The target is a sigma factor, or possibly one domain of it, with this sequence: MFNKTKEEIKEVENILEGYGDLVEDIELIKDKIEELEEEYRGCGAIGYEETSGVTNKFNSSVENEIMVKENRKRELISKLRECERLKKRIDKAVNSLTGVDREVIELKYINKRLIGWKEIAYTVDYSESHCRKRIKPRALKHMIKFILY

The starting design is an 87-residue minibinder: MSDEEIVRAAAERTAAKFERLGLDGELTFEDIVEAAREALEALRRGDVKDPEAYAERIQERSKRNPGLPSRQIRAAARIVAREAKKQ

Here is the predicted structure of the unmutated complex.
């Protein structure tokens, strides 16, 4: 039976294991928003010309397309803010670590190219067992208050 | 070994990611499957060293072809490589 702290350490680790995917999600959402902004600007220019009063007619299909794209962009911005809030919490948690604790967490979960425990241990000059059984849980425990609360 | 299974799993995960993020792509599921197959074949041939190298090649290709949805293809390629490592 896990105590609450062991459950929280596991949850923080699960969240950190998704850090690379989180960064990719943010990039994809930003790219899509930029794409919509380019289409929106072009579509807005067309809509502006259509409403200039030359024909005195306004195409409701064009208005509907603009509203759908604006709603889509708004939803993406909301999702982006959610992702960025979590990333900010993780980044603050990592920045709160010092010394070998920070180095191990960055090498295992944060860096763009991740390495295994054997290479981590070599890099930080500790045994693999010490890294996994002492440094990791100590670092994860410190991060709980930044990520979960 | 089944490269076909890796490709299908990667394409399914890629499509689920796009749906979860609410990203409308111009890619059909078959386009995602073909992108995944192309990426796995490039990795198997040794044309690229790893998924990041393949993603960089796709990025460069998209600069020459602005209508290509390179970001979606790049994401598919990375997922293919992750699925291949699991197998």
């Amino acid at each position: 039976m896990f105590n609450k702290t062991k459950e929280e350490i596991k949850e923080v680790e699960n969240i950190l294991e998704g850090y690379g995917d989180l960064v990719e999600d943010i990039e994809l959402i930003k790219d899509k928003i930029e794409e919509l902004e380019e289409e929106y600007r072009g579509c807005g220019a067309i809509g502006y010309e259509e409403t200039s009063g030359v024909t005195n007619k306004f195409n409701s299909s064009v208005e509907n397309e603009i509203m759908v794209k604006e709603n889509r962009k708004r939803e993406l911005i909301s999702k982006l803010r959610e992702c960025e809030r979590l990333k900010k919490r993780i980044d603050k948690a990592v920045n709160s670590l010092t010394g070998v604790d920070r180095e191990v967490i960055e090498l295992k979960y944060i860096n763009k190219r991740l390495i295994g425990w054997k290479e981590i241990a070599y890099t930080v000059d500790y045994s693999e067992s010490h890294c996994r059984k002492r440094i990791k849980p100590r670092a994860l425990k410190h991060m709980i208050k930044f990520i979960l609360y | 070994m089944s490269d076909e299974e890796i490709v299908r799993a990667a394409a399914e995960r890629t499509a689920a990611k796009f749906e979860r993020l609410g990203l409308d792509g111009e890619l059909t599921f078959e386009d995602i499957v073909e992108a995944a197959r192309e990426a796995l074949e490039a990795l198997r041939r040794g044309d690229v060293k790893d998924p990041e190298a393949y993603a960089e090649r796709i990025q460069e290709r998209s600069k020459r072809n602005p209508g290509l949805p390179s970001r979606q293809i790049r994401a598919a390629a990375r997922i293919v490589a992750r699925e291949a490592k699991k197998q």

The site is mostly helical, with target L28 and I29 amid acidic D21, E24, D25, D31 and E35 and basic K32, R72 and K79. Structures and outcomes here are computed, so every statement about binding is a prediction from a modeled interface. Each mutant is made from the incumbent, the best binder so far.

The first mutant, A to E at position 75, scores below the starting design. A75, in the binder's helix 4, rests against target L28, whereas the mutant cannot be placed reliably. A charged side chain probably sits badly against that leucine.

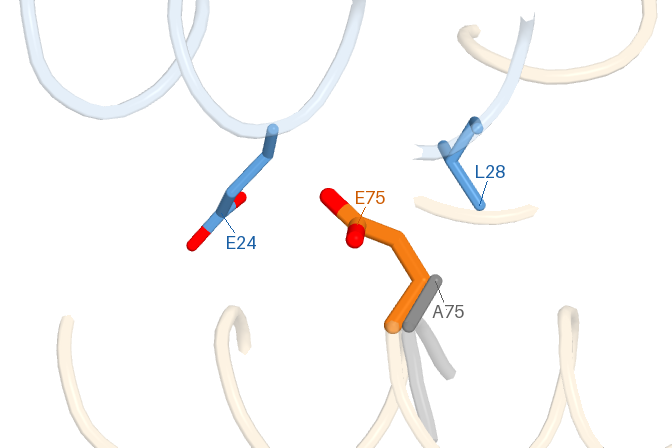
A to E at position 75, with the old side chain gray, the new one orange, and target E24 and L28 blue. Each close-up shows one of several predicted models, with close polar atoms joined by dashes; the text goes by what most predictions agree on, which may be fewer bonds.

Combining L to S at position 21 with L to Q at position 23 gives a poorer predicted binder. These leucines, in helix 1 and the following loop, together cover target D25, L28 and K32. No dependable pose remains, plausibly because polar side chains cover L28 poorly.

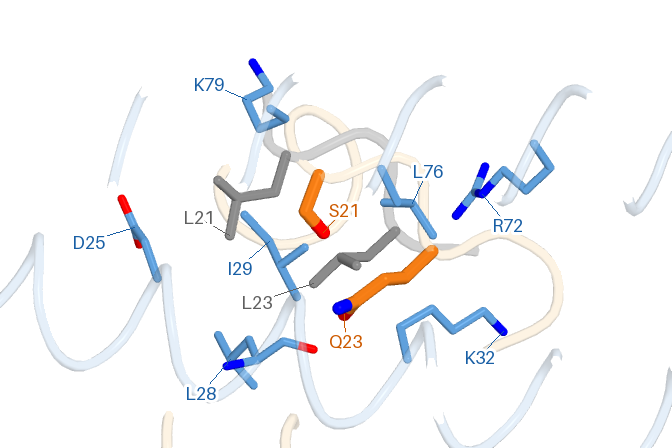
L to S at position 21 and L to Q at position 23, overlaid on the earlier pose with target D25, L28 and K32.

With R to K at position 20 and G to W at position 22, predicted binding is weaker. Binder R20 pairs with target D25, and backbone hydrogen bonds link R20 and G22 to target K79 and R72, respectively. The mutant's placement is uncertain; lysine's shorter reach or tryptophan's bulk in the loop could be responsible.

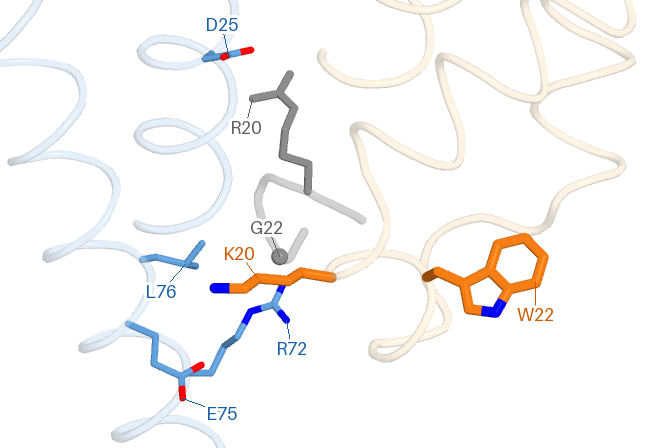
R to K at position 20 and G to W at position 22, overlaid on the earlier pose with target D25 and R72.

L to Y at position 21 plus G to Y at position 22 scores below the incumbent. The model finds no convincing arrangement. Two rings may crowd the region where binder L21 meets target D25 and L28, and binder G22 meets target R72.

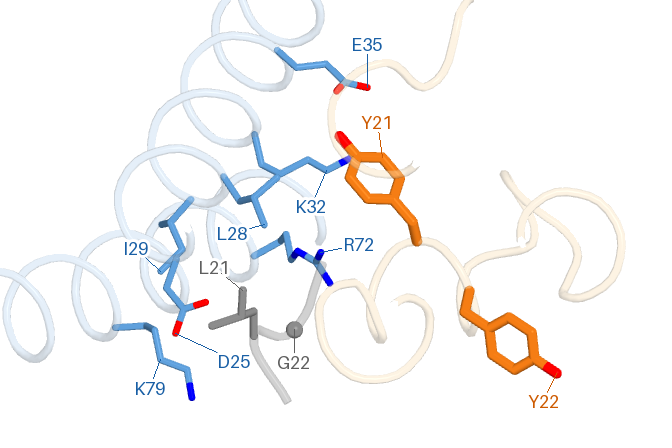
L to Y at position 21 and G to Y at position 22, overlaid on the earlier pose with target D25, L28 and R72.

L to V at position 23 with I to L at position 73 makes a better predicted binder, which becomes the incumbent. Valine keeps target L28 and K32 and adds I29, while position 73 has no persistent contact before or after. Binder E26 also escapes the like charge of target E35, though G22 loses its hydrogen bond. Neither replacement can be credited alone.

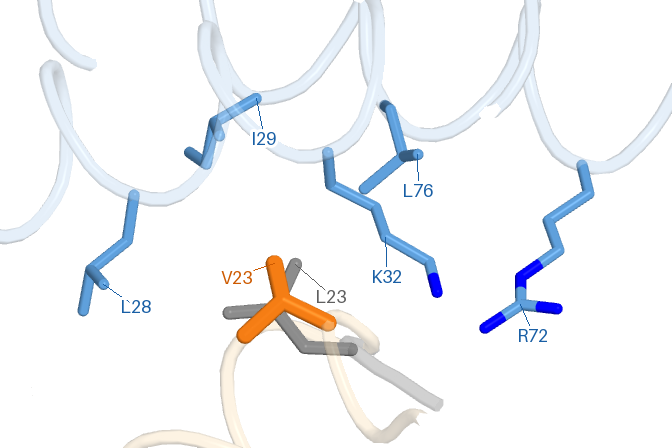
L to V at position 23, with target L28, I29 and K32.

A mutant carrying L to Y at position 21 and V to L at position 23 is less likely to bind, by the model. The binder's contacts around target L28 give way to an uncertain pose. Both mutants with Y21 have lost, hinting that the ring fits poorly, although neither isolates it.

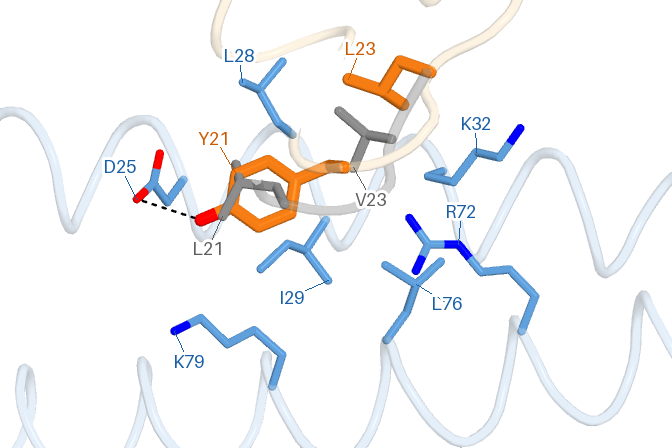
L to Y at position 21 and V to L at position 23, with target D25, L28 and I29.

R to Y at position 13 with D to Y at position 50 scores about level with the incumbent, which stays. Binder Y13 gains a hydrogen bond to target D21, while Y50 touches target R113 without the former salt bridge. Other salt bridges come and go, and the changes seem to cancel.

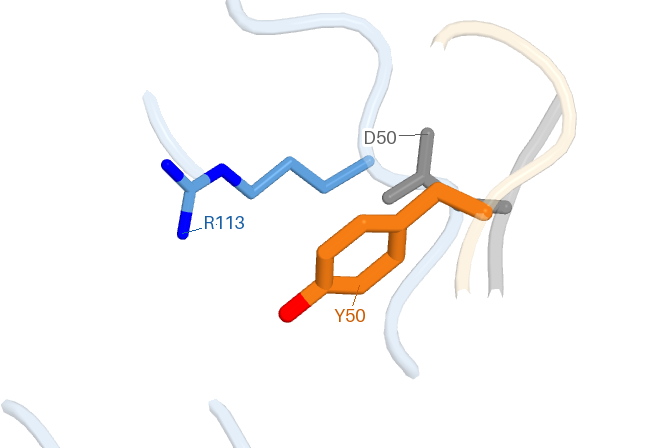
D to Y at position 50 beside target R113, with the old binder overlaid on the new pose.

Next come P to K at position 69 and R to S at position 71. Predicted binding is far stronger, and both are kept. In helix 4, R71 lies against target D31 and pairs with E34; the serine instead hydrogen-bonds to D31 and touches target E27 and L28. Binder K69 only grazes target D31 and E35. The smaller serine may allow a closer approach, but removing the loop's proline could also matter.

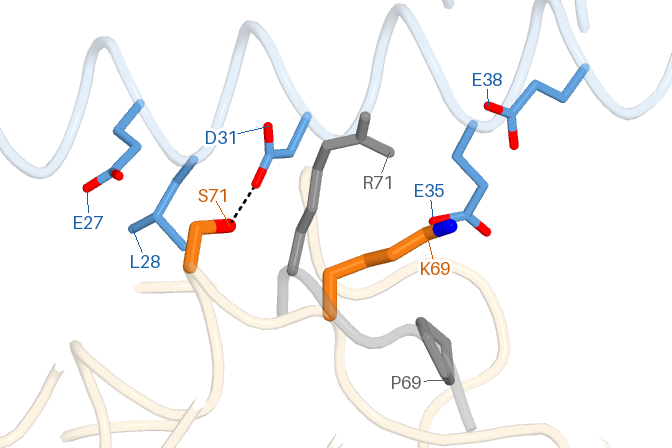
P to K at position 69 and R to S at position 71 near target E27, L28, D31 and E35, with the old binder overlaid on the new pose.

K to L at position 17 yields a much poorer predicted binder. Leucine still touches target L28 but cannot form lysine's salt bridges to target E24 and D25. The binder shifts, and its S71 loses the hydrogen bond to target D31. The positive charge appears to anchor helix 1.

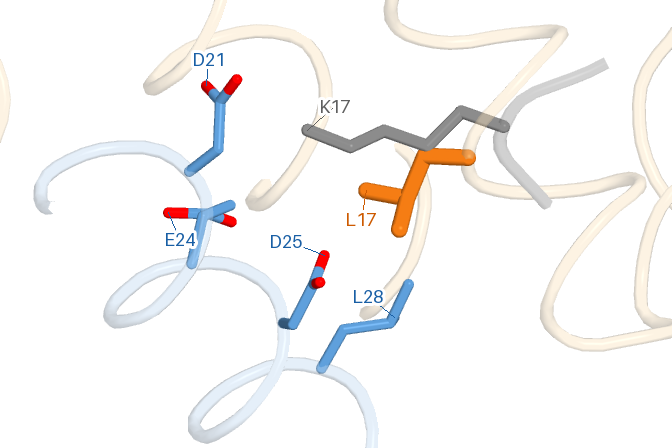
K to L at position 17, with target D21, E24, D25 and L28.

V to L at position 23, alone, scores above the incumbent and is carried forward. The restored leucine touches target L28 and K32, and the pose shifts so that binder L21 takes over target I29. Binder K17 and R20 gain bonds to target D21, perhaps outweighing contacts lost in helix 4. Valine's earlier success may therefore reflect its accompanying replacement or a different background.

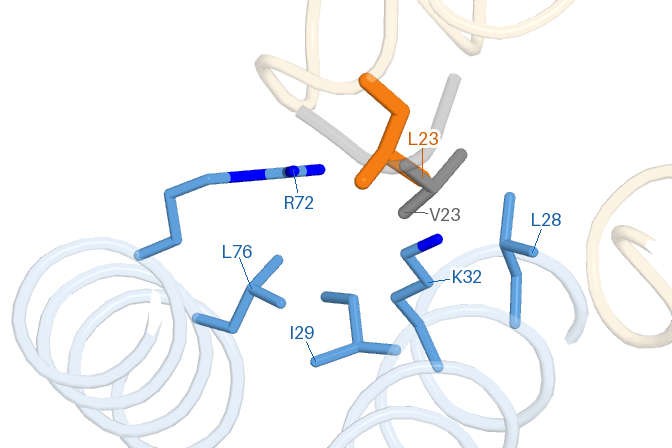
V to L at position 23, with target L28, I29 and K32.

Pairing K to L at position 17 with Q to I at position 87 makes predicted binding far weaker. Binder K17 now bridges target D21, E24 and D25, while terminal Q87 has no lasting contact. The mutant has no trustworthy pose, which fits the loss of lysine without clearing the other replacement.

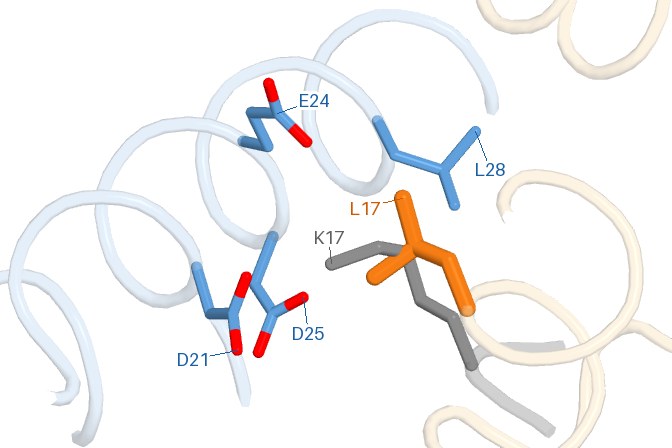
K to L at position 17, with target D21, E24, D25 and L28.

S to Q at position 71 with R to A at position 78 scores far below the incumbent. In the current pose, binder S71 hydrogen-bonds to target E35 and binder R78 pairs with target D31. The mutant cannot be placed with confidence, perhaps through crowding at 71, the missing salt bridge, or both.

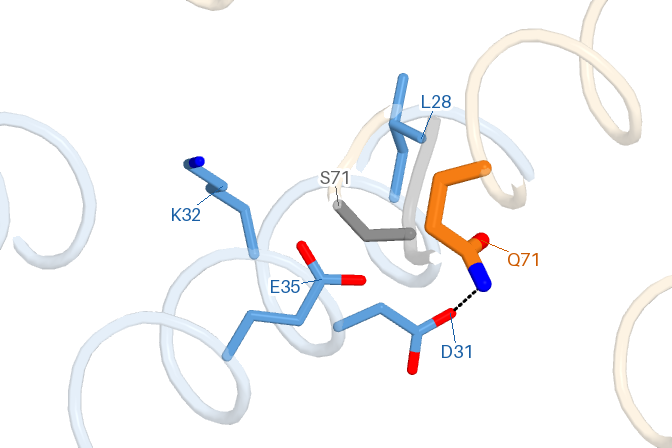
S to Q at position 71, with target D31, K32 and E35.

With K to H at position 17 and A to I at position 75, the model finds binding much less likely. Histidine offers a hydrogen bond to target D25 in place of the salt bridges, and isoleucine touches target E24 and L28. The binder shifts, its F18 leaving L28 and its R20 losing its acidic partners. Lost charge and added bulk are both plausible causes.

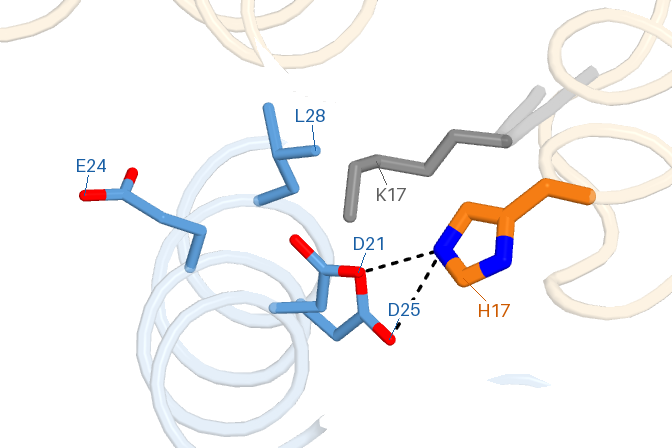
K to H at position 17, with target D21, E24 and D25.

R to F at position 57 gives a far poorer predicted binder. Neither side chain at this helix 3 position consistently touches the target. Binder K17 and R20 each lose a bond to target D21, but local contacts do not explain why.

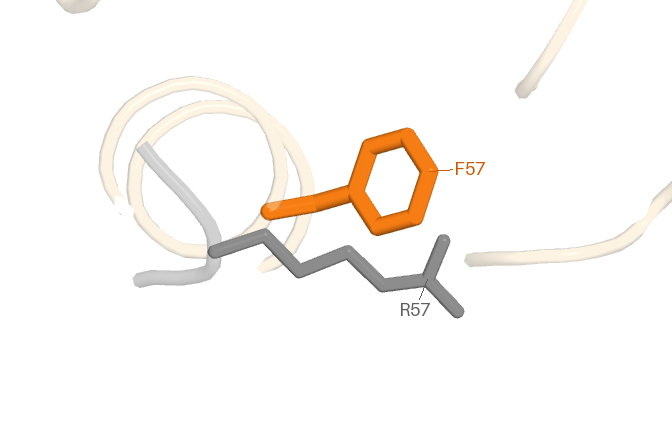
R to F at position 57, with the old binder overlaid on the new pose and no target residue nearby.

Q to I at position 87, by itself, scores far below the incumbent. The binder's terminus still makes no steady contact, yet the same bonds to target D21 disappear. The cause of this distant effect is unclear.

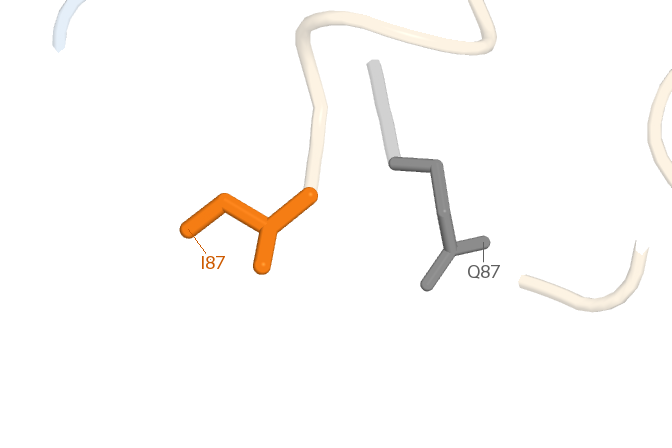
Q to I at position 87, with no target residue close enough to show.

K to N at position 69 leaves predicted binding essentially unchanged and is not kept. Asparagine exchanges a like-charge approach to target K32 for a hydrogen bond, but binder L21 loses target L28, possibly offsetting the gain. Lysine itself seems dispensable here.

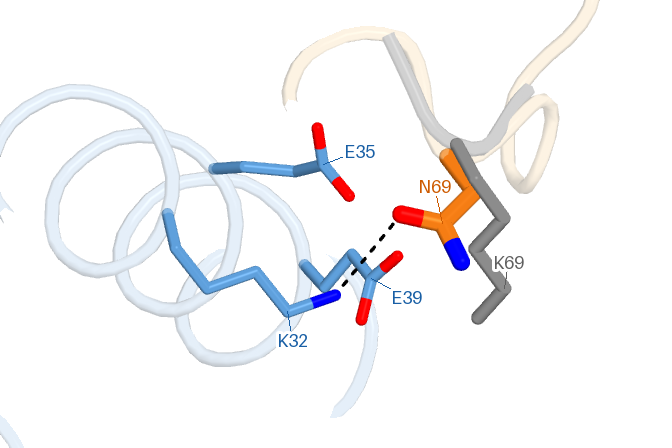
K to N at position 69, with target K32, E35 and E39.

After R to N at position 13 and F to Y at position 18, predicted binding is much weaker. Binder position 13 loses its salt bridge to target D21, as does R20, while Y18 still lies against target L28. The lost charge or a hydroxyl in a nonpolar contact could be to blame.

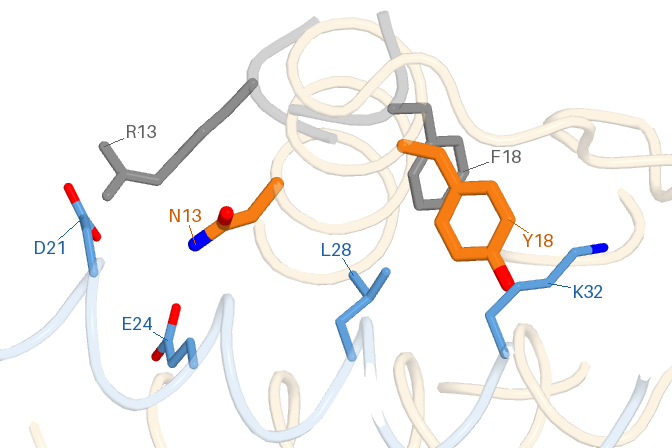
R to N at position 13 and F to Y at position 18, with target D21, E24, L28 and K32.

The best design overall carries P to K at position 69, R to S at position 71 and I to L at position 73. It is a far better predicted binder than the start, with a confidently modeled interface: MSDEEIVRAAAERTAAKFERLGLDGELTFEDIVEAAREALEALRRGDVKDPEAYAERIQERSKRNPGLKSSQLRAAARIVAREAKKQ

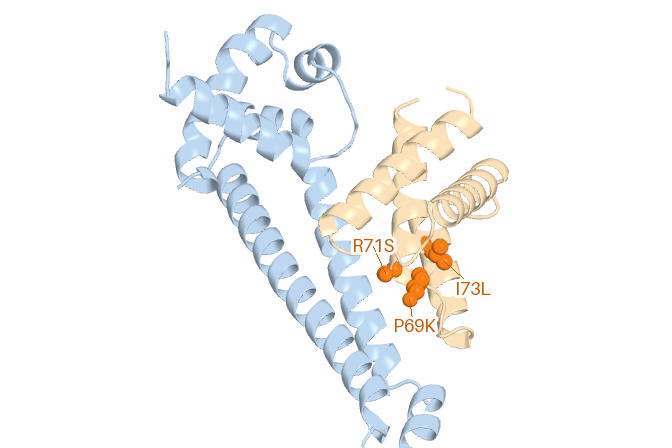
The final complex, with the target pale blue, the binder pale orange and side chains that differ from the start as orange spheres.

The predictions favor a binder that covers target L28 with nonpolar side chains, here F18, L21, L23 and a small A75, and surrounds that patch with positive charge. In helix 1, R13, K17 and R20 engage the target's D21, E24 and D25 cluster, with the clearest evidence for K17. In helix 4, R74 and R78 pair with target D31, and R82 with target E24. A small polar residue appears to suit binder position 71, and position 69 accepts lysine or asparagine.

The model disfavors leucine at binder position 17 and glutamate at 75. Combined replacements also argue, less directly, against polar residues at 21 and 23 and large rings at 21 and 22. Binder R57 and Q87 are best retained, since the hydrophobic replacements tried there sharply weaken predicted binding despite lying outside the interface.